User: A glutamate sits on a strand amid the binding site of this target, a DUF4926 domain-containing protein from Cyanophyceae. How does the starting nanobody engage it?

Target: MNNFKELDMVALTEDRQTTHFETGVPITLYKRQVGTIVMEYDGKAFEVEFSNNDGTTYAMETVPANQLILLHYQLVTAIA

Starting nanobody: EVQLVESGGGLVQPGGSLTLSCAASGFTFTPSIMAWYRQAPGKKRELVAFILRNGSTKYMDSVKGRFTISRDNAKNSVYLQMNSLRAEDTAVYYCAAGNSGTRPLSWGQGTLVTVSS

Backbone model:
């Protein structure tokens, strides 16, 4: 069950060929490249933003749900 | 100081149309991304549409074909043409701008759109 939500951190499960968001130069997003969910498409695909450390976007990709894995960066805390 | 000011909200009947506008000031560059979000009472804020500096657009599924986002890079302004409005479109609409879709540099104060008979 692919229960991704807006602002979830995710990783690619396979390589993708695309172009740089600003320059249009061909780039490869590799397996395990990390991005953030920005939009959901009927639970089957998601728009994923890939950002540099300074917060600027280098790729924006529509990715099928089965090519994403949910990541947990924050400490998982007990239910209060 | 960066400021975003939304306008164009109001009360409209189902099937009606509205145009939202957002004027941005204080940016020293043309934002890579300008976007519209909305938040209905008791719901999370959701991304409705975004438009890139180069004019490329993306829309959430429920508004695709009914809403059109556009921008004027010279004015750092973004617009949302909303057609065929439905009750579920009722929300406060927020303009956002920056170089990231997930971490906008600035948000507007919001403009209320109410779709009701």
């Amino acid at each position: 069950m692919n229960n991704f939500k807006e602002l979830d951190m995710v990783a690619l499960t396979e390589d993708r060929q695309t172009t740089h968001f600003e320059t249009g130069v061909p780039i490869t997003l590799y397996k395990r490249q990390v991005g953030t969910i920005v939009m959901e498409y009927d639970g089957k695909a998601f728009e994923v933003e890939f950002s540099n450390n300074d917060g600027t976007t280098y790729a924006m990709e529509t990715v099928p749900a089965n090519q994403l894995i949910l990541l947990h960066y924050q400490l998982v805390t007990a239910i209060a | 100081e960066v400021q975003l000011v939304e306008s164009g909200g109001g009360l409209v009947q189902p099937g009606g149309s509205l145009t939202l506008s957002c004027a941005a000031s204080g940016f020293t560059f043309t934002p890579s991304i300008m976007a519209w979000y909305r938040q209905a009472p008791g719901k999370k804020r959701e991304l409705v549409a975004f438009i890139l500096r180069n004019g490329s657009t993306k829309y959430m599924d429920s508004v695709k074909g009914r809403f059109t986002i556009s921008r004027d890079n010279a004015k750092n302004s973004v617009y949302l043409q909303m057609n065929s409005l439905r009750a579920e479109d009722t929300a406060v609409y927020y303009c956002a701008a920056g170089n990231s879709g997930t971490r906008p540099l600035s948000w507007g104060q919001g403009t209320l759109v109410t779709v009701s008979s």

Expert: All structures and binding effects here are computed predictions, not experimental findings. With each chain numbered sequentially, that glutamate is target Glu49, and the binder's CDR3 loop hydrogen-bonds to it through Ser100, Gly101 and Thr102. CDR2 covers target Met39, Glu47 and Met60, and joins CDR1 at target Phe21 and Glu22. Each variant changes the template, meaning the best binder so far.

User: Binder Lys58 forms a salt bridge with target Glu47 and a hydrogen bond with target Thr62, while Ser100 bonds to target Glu49. With alanine in place of Lys58 and glycine in place of Ser100, would binding get stronger?

Expert: No, it is predicted to weaken. No reliable bound arrangement emerges, but removing both polar side chains plausibly costs their bonds to the target's glutamates.

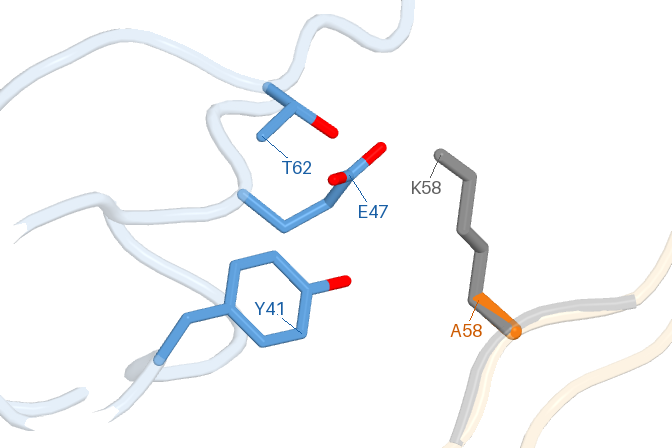
Alanine in place of Lys58, overlaid on the template's pose near target Tyr41, Glu47 and Thr62, with the old side chain gray, the new orange and target residues blue. Only one of the repeated predictions is pictured each time, with dashes for its possible hydrogen bonds; the description keeps to bonds found in a majority of the models.

User: Is leucine in place of Tyr59, with aspartate in place of Gly101, an improvement or a regression? The tyrosine grazes target Met39 and Tyr41, and the glycine's backbone bonds to target Glu49.

Expert: A predicted regression. The binder's placement is uncertain, though an aspartate beside target Glu49 would probably be repelled.

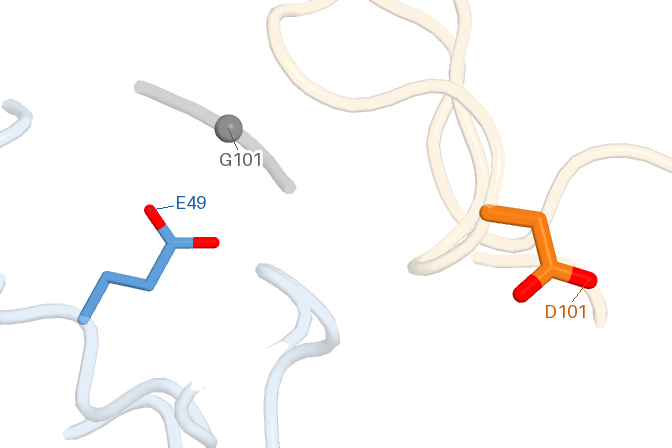
Aspartate in place of Gly101, overlaid on the template's pose beside target Glu49.

User: Would one expect weaker binding with arginine in place of Lys58 and leucine in place of Gly101, the positions facing target Glu47 and Glu49?

Expert: No, much better binding is expected, and this becomes the template. Arg58 keeps the salt bridge and bonds to the backbone of target Met60. Leu101 keeps its backbone bond and adds packing against target Val38. Covering that hydrophobic surface probably helps, although neither change is tested alone.

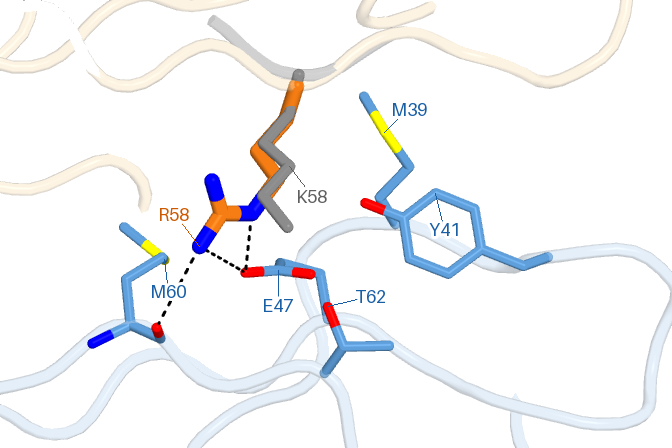
Arginine in place of Lys58, among target Met39, Tyr41, Glu47, Met60 and Thr62.

User: Binder Ile33 now only brushes target Phe21, Glu49, Thr57 and Met60, and Tyr59 remains peripheral. Would tyrosine in place of Ile33 and phenylalanine in place of Tyr59 strengthen binding?

Expert: No, modelled binding weakens. Tyr33 finds no lasting contact, Phe59 stays marginal, and binder Asn54 loses a hydrogen bond to the backbone of target Phe21. The bulkier residue at 33 may disturb the neighboring loop.

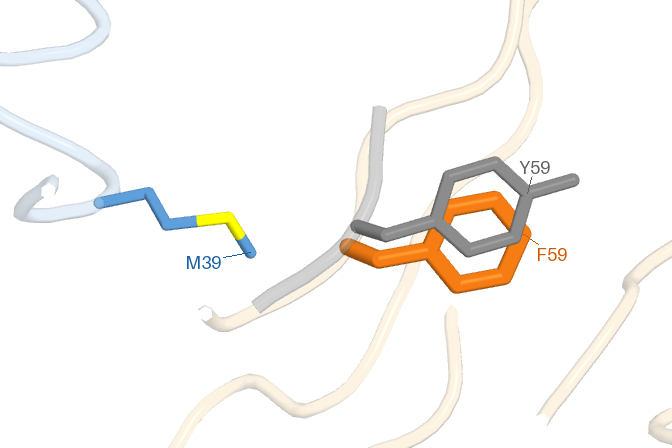
Phenylalanine in place of Tyr59, beside target Met39.

User: Is asparagine in place of Arg58, with leucine in place of Tyr59, a gain or a loss? The arginine holds target Glu47 and Met60, while the tyrosine skims target Met39 and Tyr41.

Expert: A large predicted loss, with no dependable pose. Asparagine is short and neutral, so it probably cannot replace a long, positive side chain lying against target Glu47.

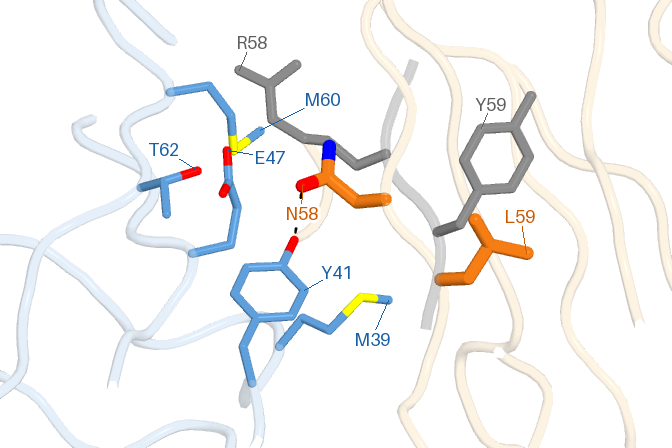
Asparagine in place of Arg58 and leucine in place of Tyr59, near target Met39, Glu47 and Met60.

User: Would binding suffer with tryptophan in place of Tyr59, at the interface's edge, and asparagine in place of Leu101, which covers target Val38?

Expert: Yes, far weaker binding is expected. The new contacts are unresolved, but a polar amide likely suits that valine poorly, and the bulky tryptophan may add to the cost.

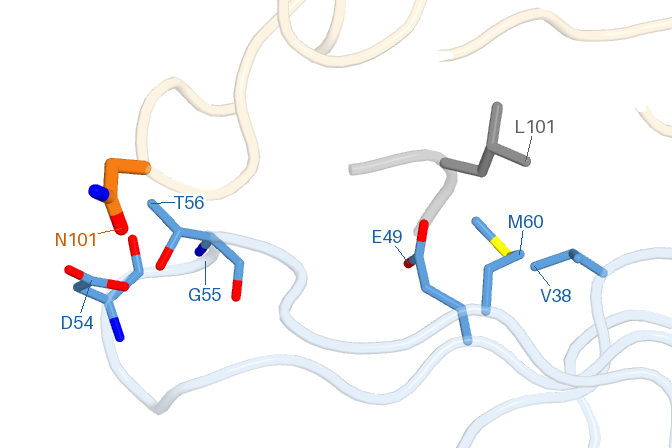
Asparagine in place of Leu101, overlaid on the template's pose near target Val38, Glu49 and Met60.

User: Binder Phe29 has no steady partner, Arg53 forms a salt bridge with target Glu22, and Asn99 bonds through its backbone to target Thr57. Would glycine in place of Phe29, isoleucine in place of Arg53 and glutamine in place of Asn99 strengthen binding?

Expert: Yes, predicted binding strengthens, and all three enter the template. Ile53 rests against target Phe21 and Glu22, Gln99 keeps the backbone bonds while contacting target Thr56, and Gly29 stays off the target. The added packing may outweigh the lost salt bridge, but the credit cannot be divided.

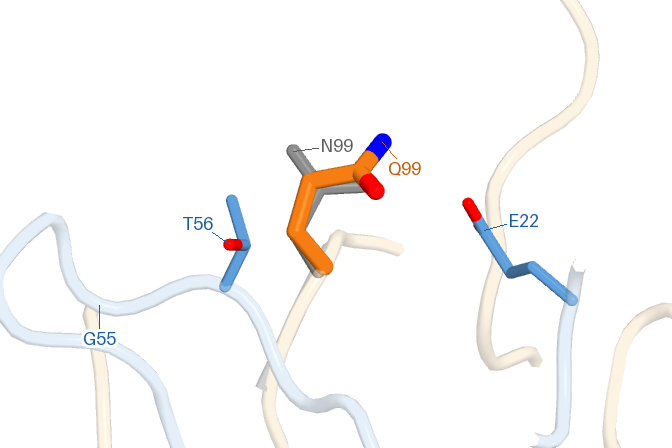
Glutamine in place of Asn99, with target Glu22, Gly55 and Thr56.

User: Is tyrosine in place of Phe50, with tyrosine in place of Arg103, an improvement or a regression? The phenylalanine lies on target Val38, Met39 and Met60, the arginine on target Gly55.

Expert: A large computed regression. Tyr50 gains a hydrogen bond to target Glu47, but Tyr103 makes no lasting contact, and binder Arg58 loses its bond to target Met60. Accommodating a hydroxyl at this hydrophobic patch may cost more than the new bond returns.

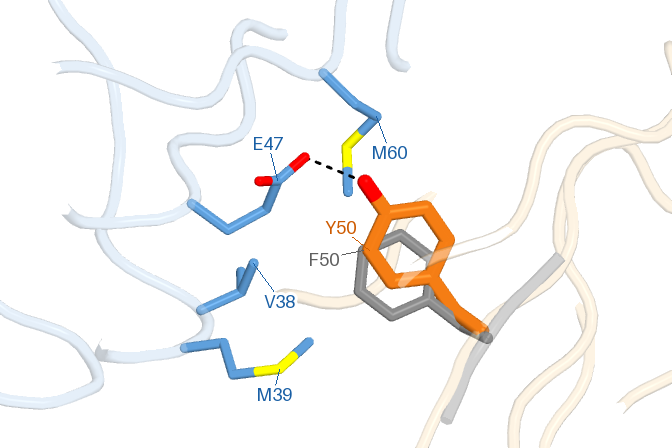
Tyrosine in place of Phe50, against target Val38, Met39, Glu47 and Met60.

User: Binder Leu52 touches target Phe21 and Met60, while Arg58 and Ser100 hold target Glu47 and Glu49. Would one expect weaker binding with valine in place of Leu52, tyrosine in place of Arg58 and asparagine in place of Ser100?

Expert: Yes, much weaker binding is expected, and the binder cannot be placed with confidence. Lost charge at 58 and shorter reach at 52 are plausible causes.

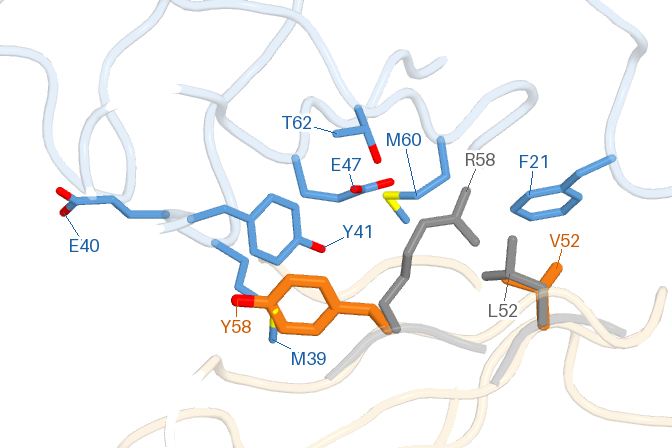
Tyrosine in place of Arg58 and valine in place of Leu52, overlaid on the template's pose near target Phe21, Glu47 and Met60.

User: Would lysine in place of Ser32 and glycine in place of Ser100 tighten binding? These serines contact target Phe21 and Glu49, respectively.

Expert: No, predicted binding stays about the same, and the template stands. Lys32 adds a salt bridge with target Glu22, but Gly100 loses the serine's bond, and binder Gln99 loses backbone pairing with target Thr57. The gain and losses may cancel.

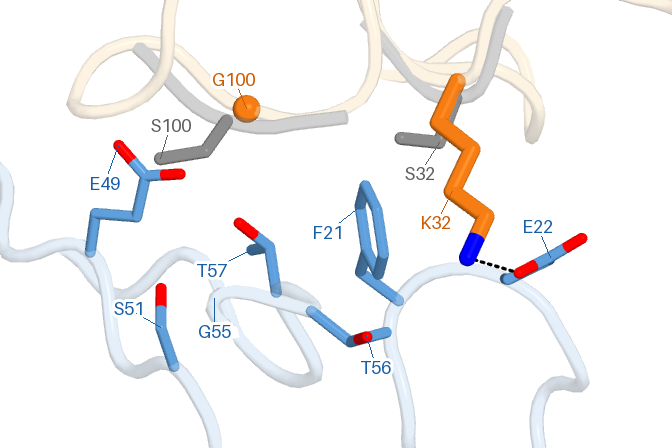
Lysine in place of Ser32 and glycine in place of Ser100, with target Phe21, Glu22, Glu49 and Thr57.

User: Is glycine in place of Ser100, with glycine in place of Thr102, a step forward or back? Both hydroxyls bond to target Glu49, and the threonine also touches target Thr36.

Expert: A long step back in predicted binding. Gly102 keeps its backbone bond, but both hydroxyl bonds and the Thr36 contact vanish. The glycines probably also loosen CDR3, since its backbone pairing with target Thr57 goes too.

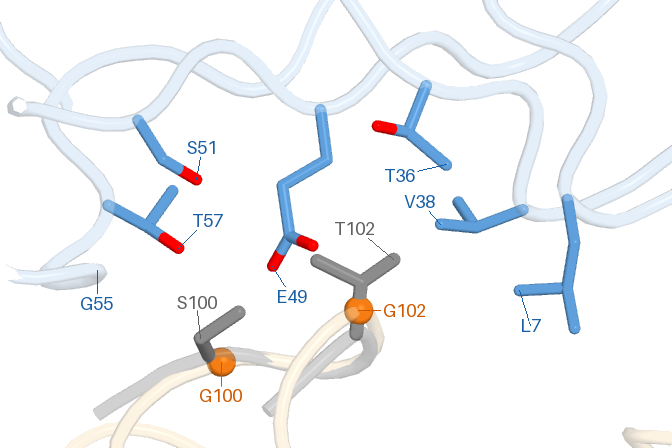
Glycine in place of both Ser100 and Thr102, near target Thr36, Glu49 and Thr57.

User: Would binding drop with serine in place of Thr102, at target Thr36 and Glu49, and tyrosine in place of Arg103, at target Gly55?

Expert: No, comparable binding is expected, so the template stays. Both new residues preserve the old contacts, suggesting that the hydroxyl at 102 matters more than the methyl. Tolerance of Tyr103 here also points to Tyr50 as the likelier problem earlier.

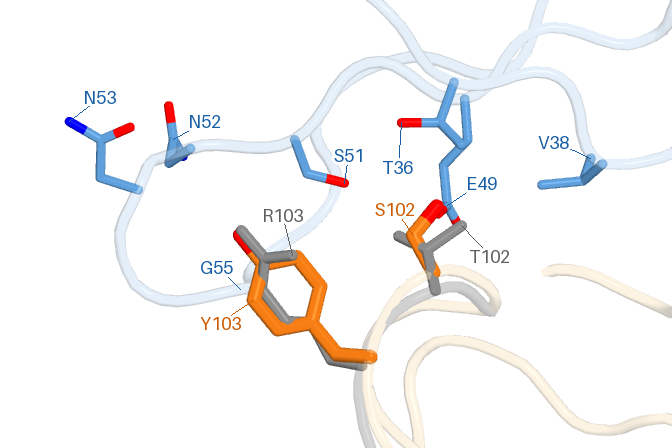
Serine in place of Thr102 and tyrosine in place of Arg103, near target Thr36, Glu49 and Gly55.

User: Binder Arg58 engages target Glu47 and Met60, while Pro104 has no stable contact. Would lysine in place of Arg58 and asparagine in place of Pro104 strengthen binding?

Expert: Yes, modelled binding strengthens, making this the template. Lys58 lies against target Glu47 without a salt bridge and bonds to target Thr62. Asn104 only grazes target Gly55, while binder Leu101 now reaches target Met60. Removing proline may let CDR3 settle, though the contacts do not clearly explain the gain.

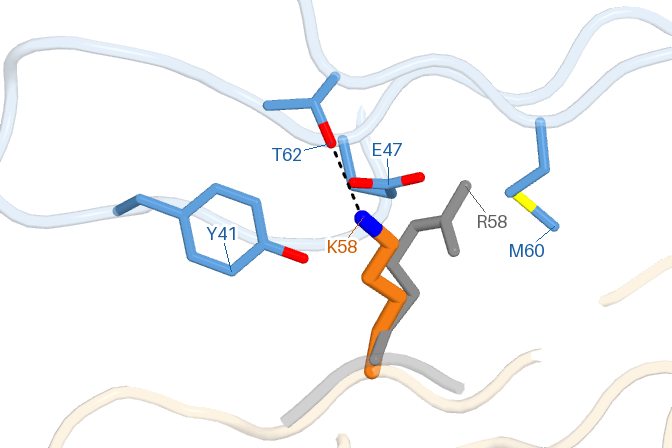
Lysine in place of Arg58, among target Tyr41, Glu47, Met60 and Thr62.

User: Is alanine in place of Gln99, with glycine in place of Ser100, an improvement or a regression? The glutamine lies along target Thr56 and Thr57, and the serine bonds to target Glu49.

Expert: A predicted regression. Ala99 keeps the glutamine's contacts, so the missing serine hydroxyl is the more visible explanation.

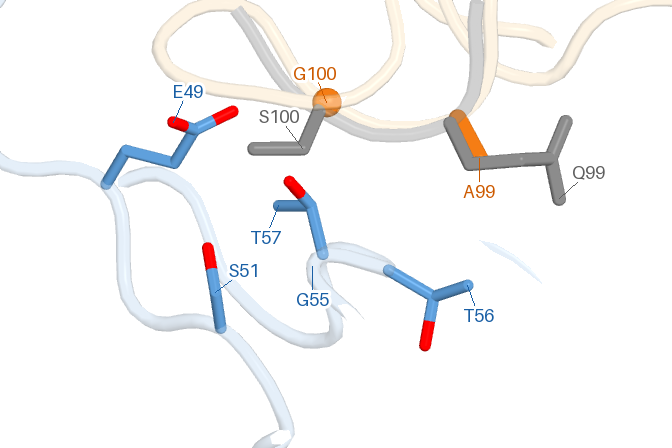
Alanine in place of Gln99 and glycine in place of Ser100, near target Glu49, Thr56 and Thr57.

User: Binder Asn54 bonds to the backbone of target Phe21, and Arg103 to that of target Asn52 while touching target Gly55. Would isoleucine in place of Asn54 and histidine in place of Arg103 weaken binding?

Expert: Yes, weaker binding is expected. Ile54 contacts target Phe21 and Glu22, and His103 stays on target Gly55, but both hydrogen bonds disappear. Packing apparently does not make up for them.

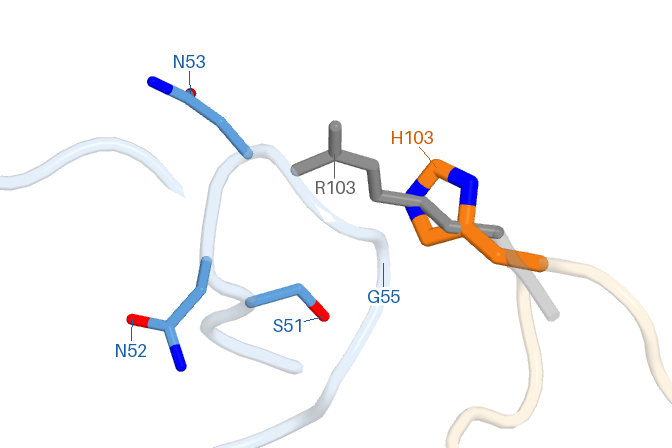
Histidine in place of Arg103, beside target Ser51, Asn52, Asn53 and Gly55.

User: Would leucine in place of Phe50 and leucine in place of Ile53 improve binding? The ring covers target Met39, Glu47 and Met60, and the isoleucine meets target Phe21 and Glu22.

Expert: No, computed binding weakens, even though binder Lys58 regains its salt bridge. Leu50 retains only target Met60, and Leu53 only target Glu22. Shape seems to matter as well as hydrophobicity.

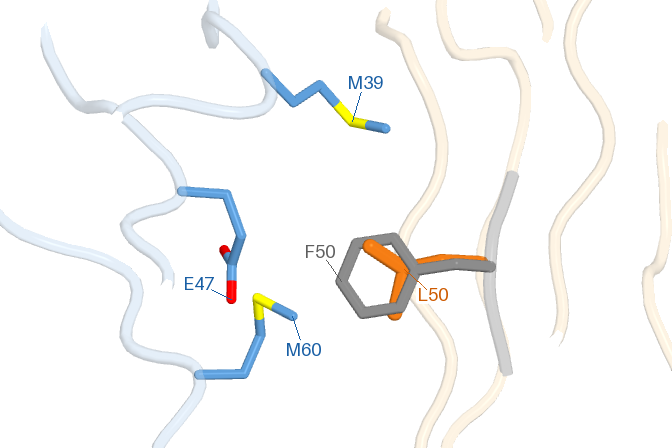
Leucine in place of Phe50, with target Met39, Glu47 and Met60.

User: Binder Ser32 touches target Phe21 and bonds to target Glu22, while Thr102 holds target Thr36 and Glu49. Is aspartate in place of Ser32, with arginine in place of Thr102, a gain or a loss?

Expert: A large predicted loss. Asp32 brings negative charge close to target Glu22, and Arg102 lies against target Glu49 without replacing the hydroxyl's bond. Repulsion and crowding probably both contribute.

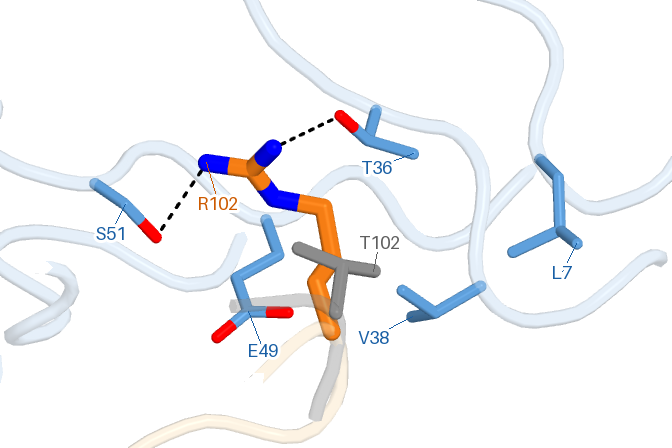
Arginine in place of Thr102, near target Thr36, Val38 and Glu49.

User: Would one expect poorer binding with asparagine in place of Phe50, over the target's methionines, and phenylalanine in place of Tyr59, at the rim?

Expert: Yes, poorer binding is predicted. Asn50 hardly reaches target Met60 and Phe59 remains peripheral, so lost aromatic packing at 50 is the likely cause.

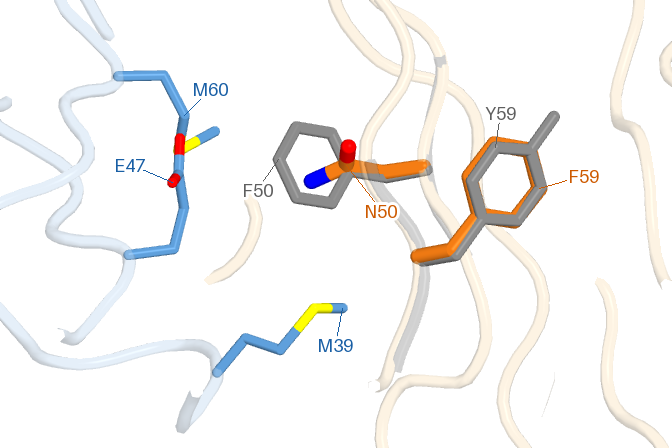
Asparagine in place of Phe50 and phenylalanine in place of Tyr59, with target Met39, Glu47 and Met60.

User: Would binding get stronger with glutamate in place of Ser32, serine in place of Phe50 and valine in place of Leu52? Together the old residues span target Phe21, Glu22, Met39, Glu47 and Met60.

Expert: No, it is predicted to weaken greatly, with no trustworthy pose. Presumably the smaller side chains uncover the hydrophobic patch while the glutamate repels target Glu22.

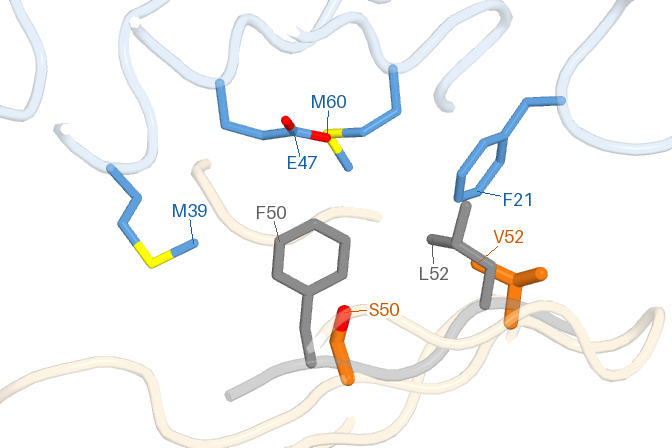
Serine in place of Phe50 and valine in place of Leu52, with target Phe21, Met39, Glu47 and Met60.

User: Which design comes out best, and what does this target want?

Expert: The best design is: EVQLVESGGGLVQPGGSLTLSCAASGFTGTPSIMAWYRQAPGKKRELVAFILINGSTKYMDSVKGRFTISRDNAKNSVYLQMNSLRAEDTAVYYCAAGQSLTRNLSWGQGTLVTVSS

It carries glycine in place of Phe29, isoleucine in place of Arg53, glutamine in place of Asn99, leucine in place of Gly101 and asparagine in place of Pro104, with position 58 back at lysine. Its predicted binding is far better than the starting nanobody's, and its interface is modelled confidently.

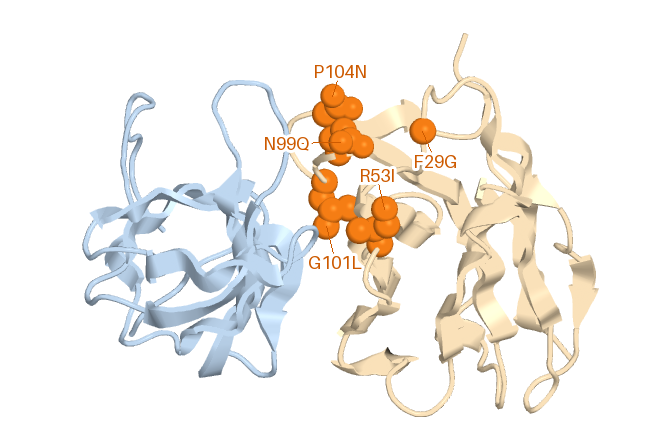
The final complex, with the target pale blue, the binder pale orange and side chains that differ from the start as orange spheres.

Because the changes come in groups, preferences at single positions are inferences. The predictions favor small hydroxyl side chains at binder positions 100 and 102 around target Glu49, leucine between them over target Val38 and Met60, and backbone pairing from position 99 to target Thr57.

In CDR2, they favor phenylalanine at 50 on the target's methionines, leucine at 52 and isoleucine at 53 against target Phe21, asparagine at 54 bonding to its backbone, and lysine or arginine at 58 beside target Glu47.

They disfavor acidic residues at 32 or 101, smaller or more polar residues at 50, neutral residues at 58, and stripping the hydroxyls from CDR3.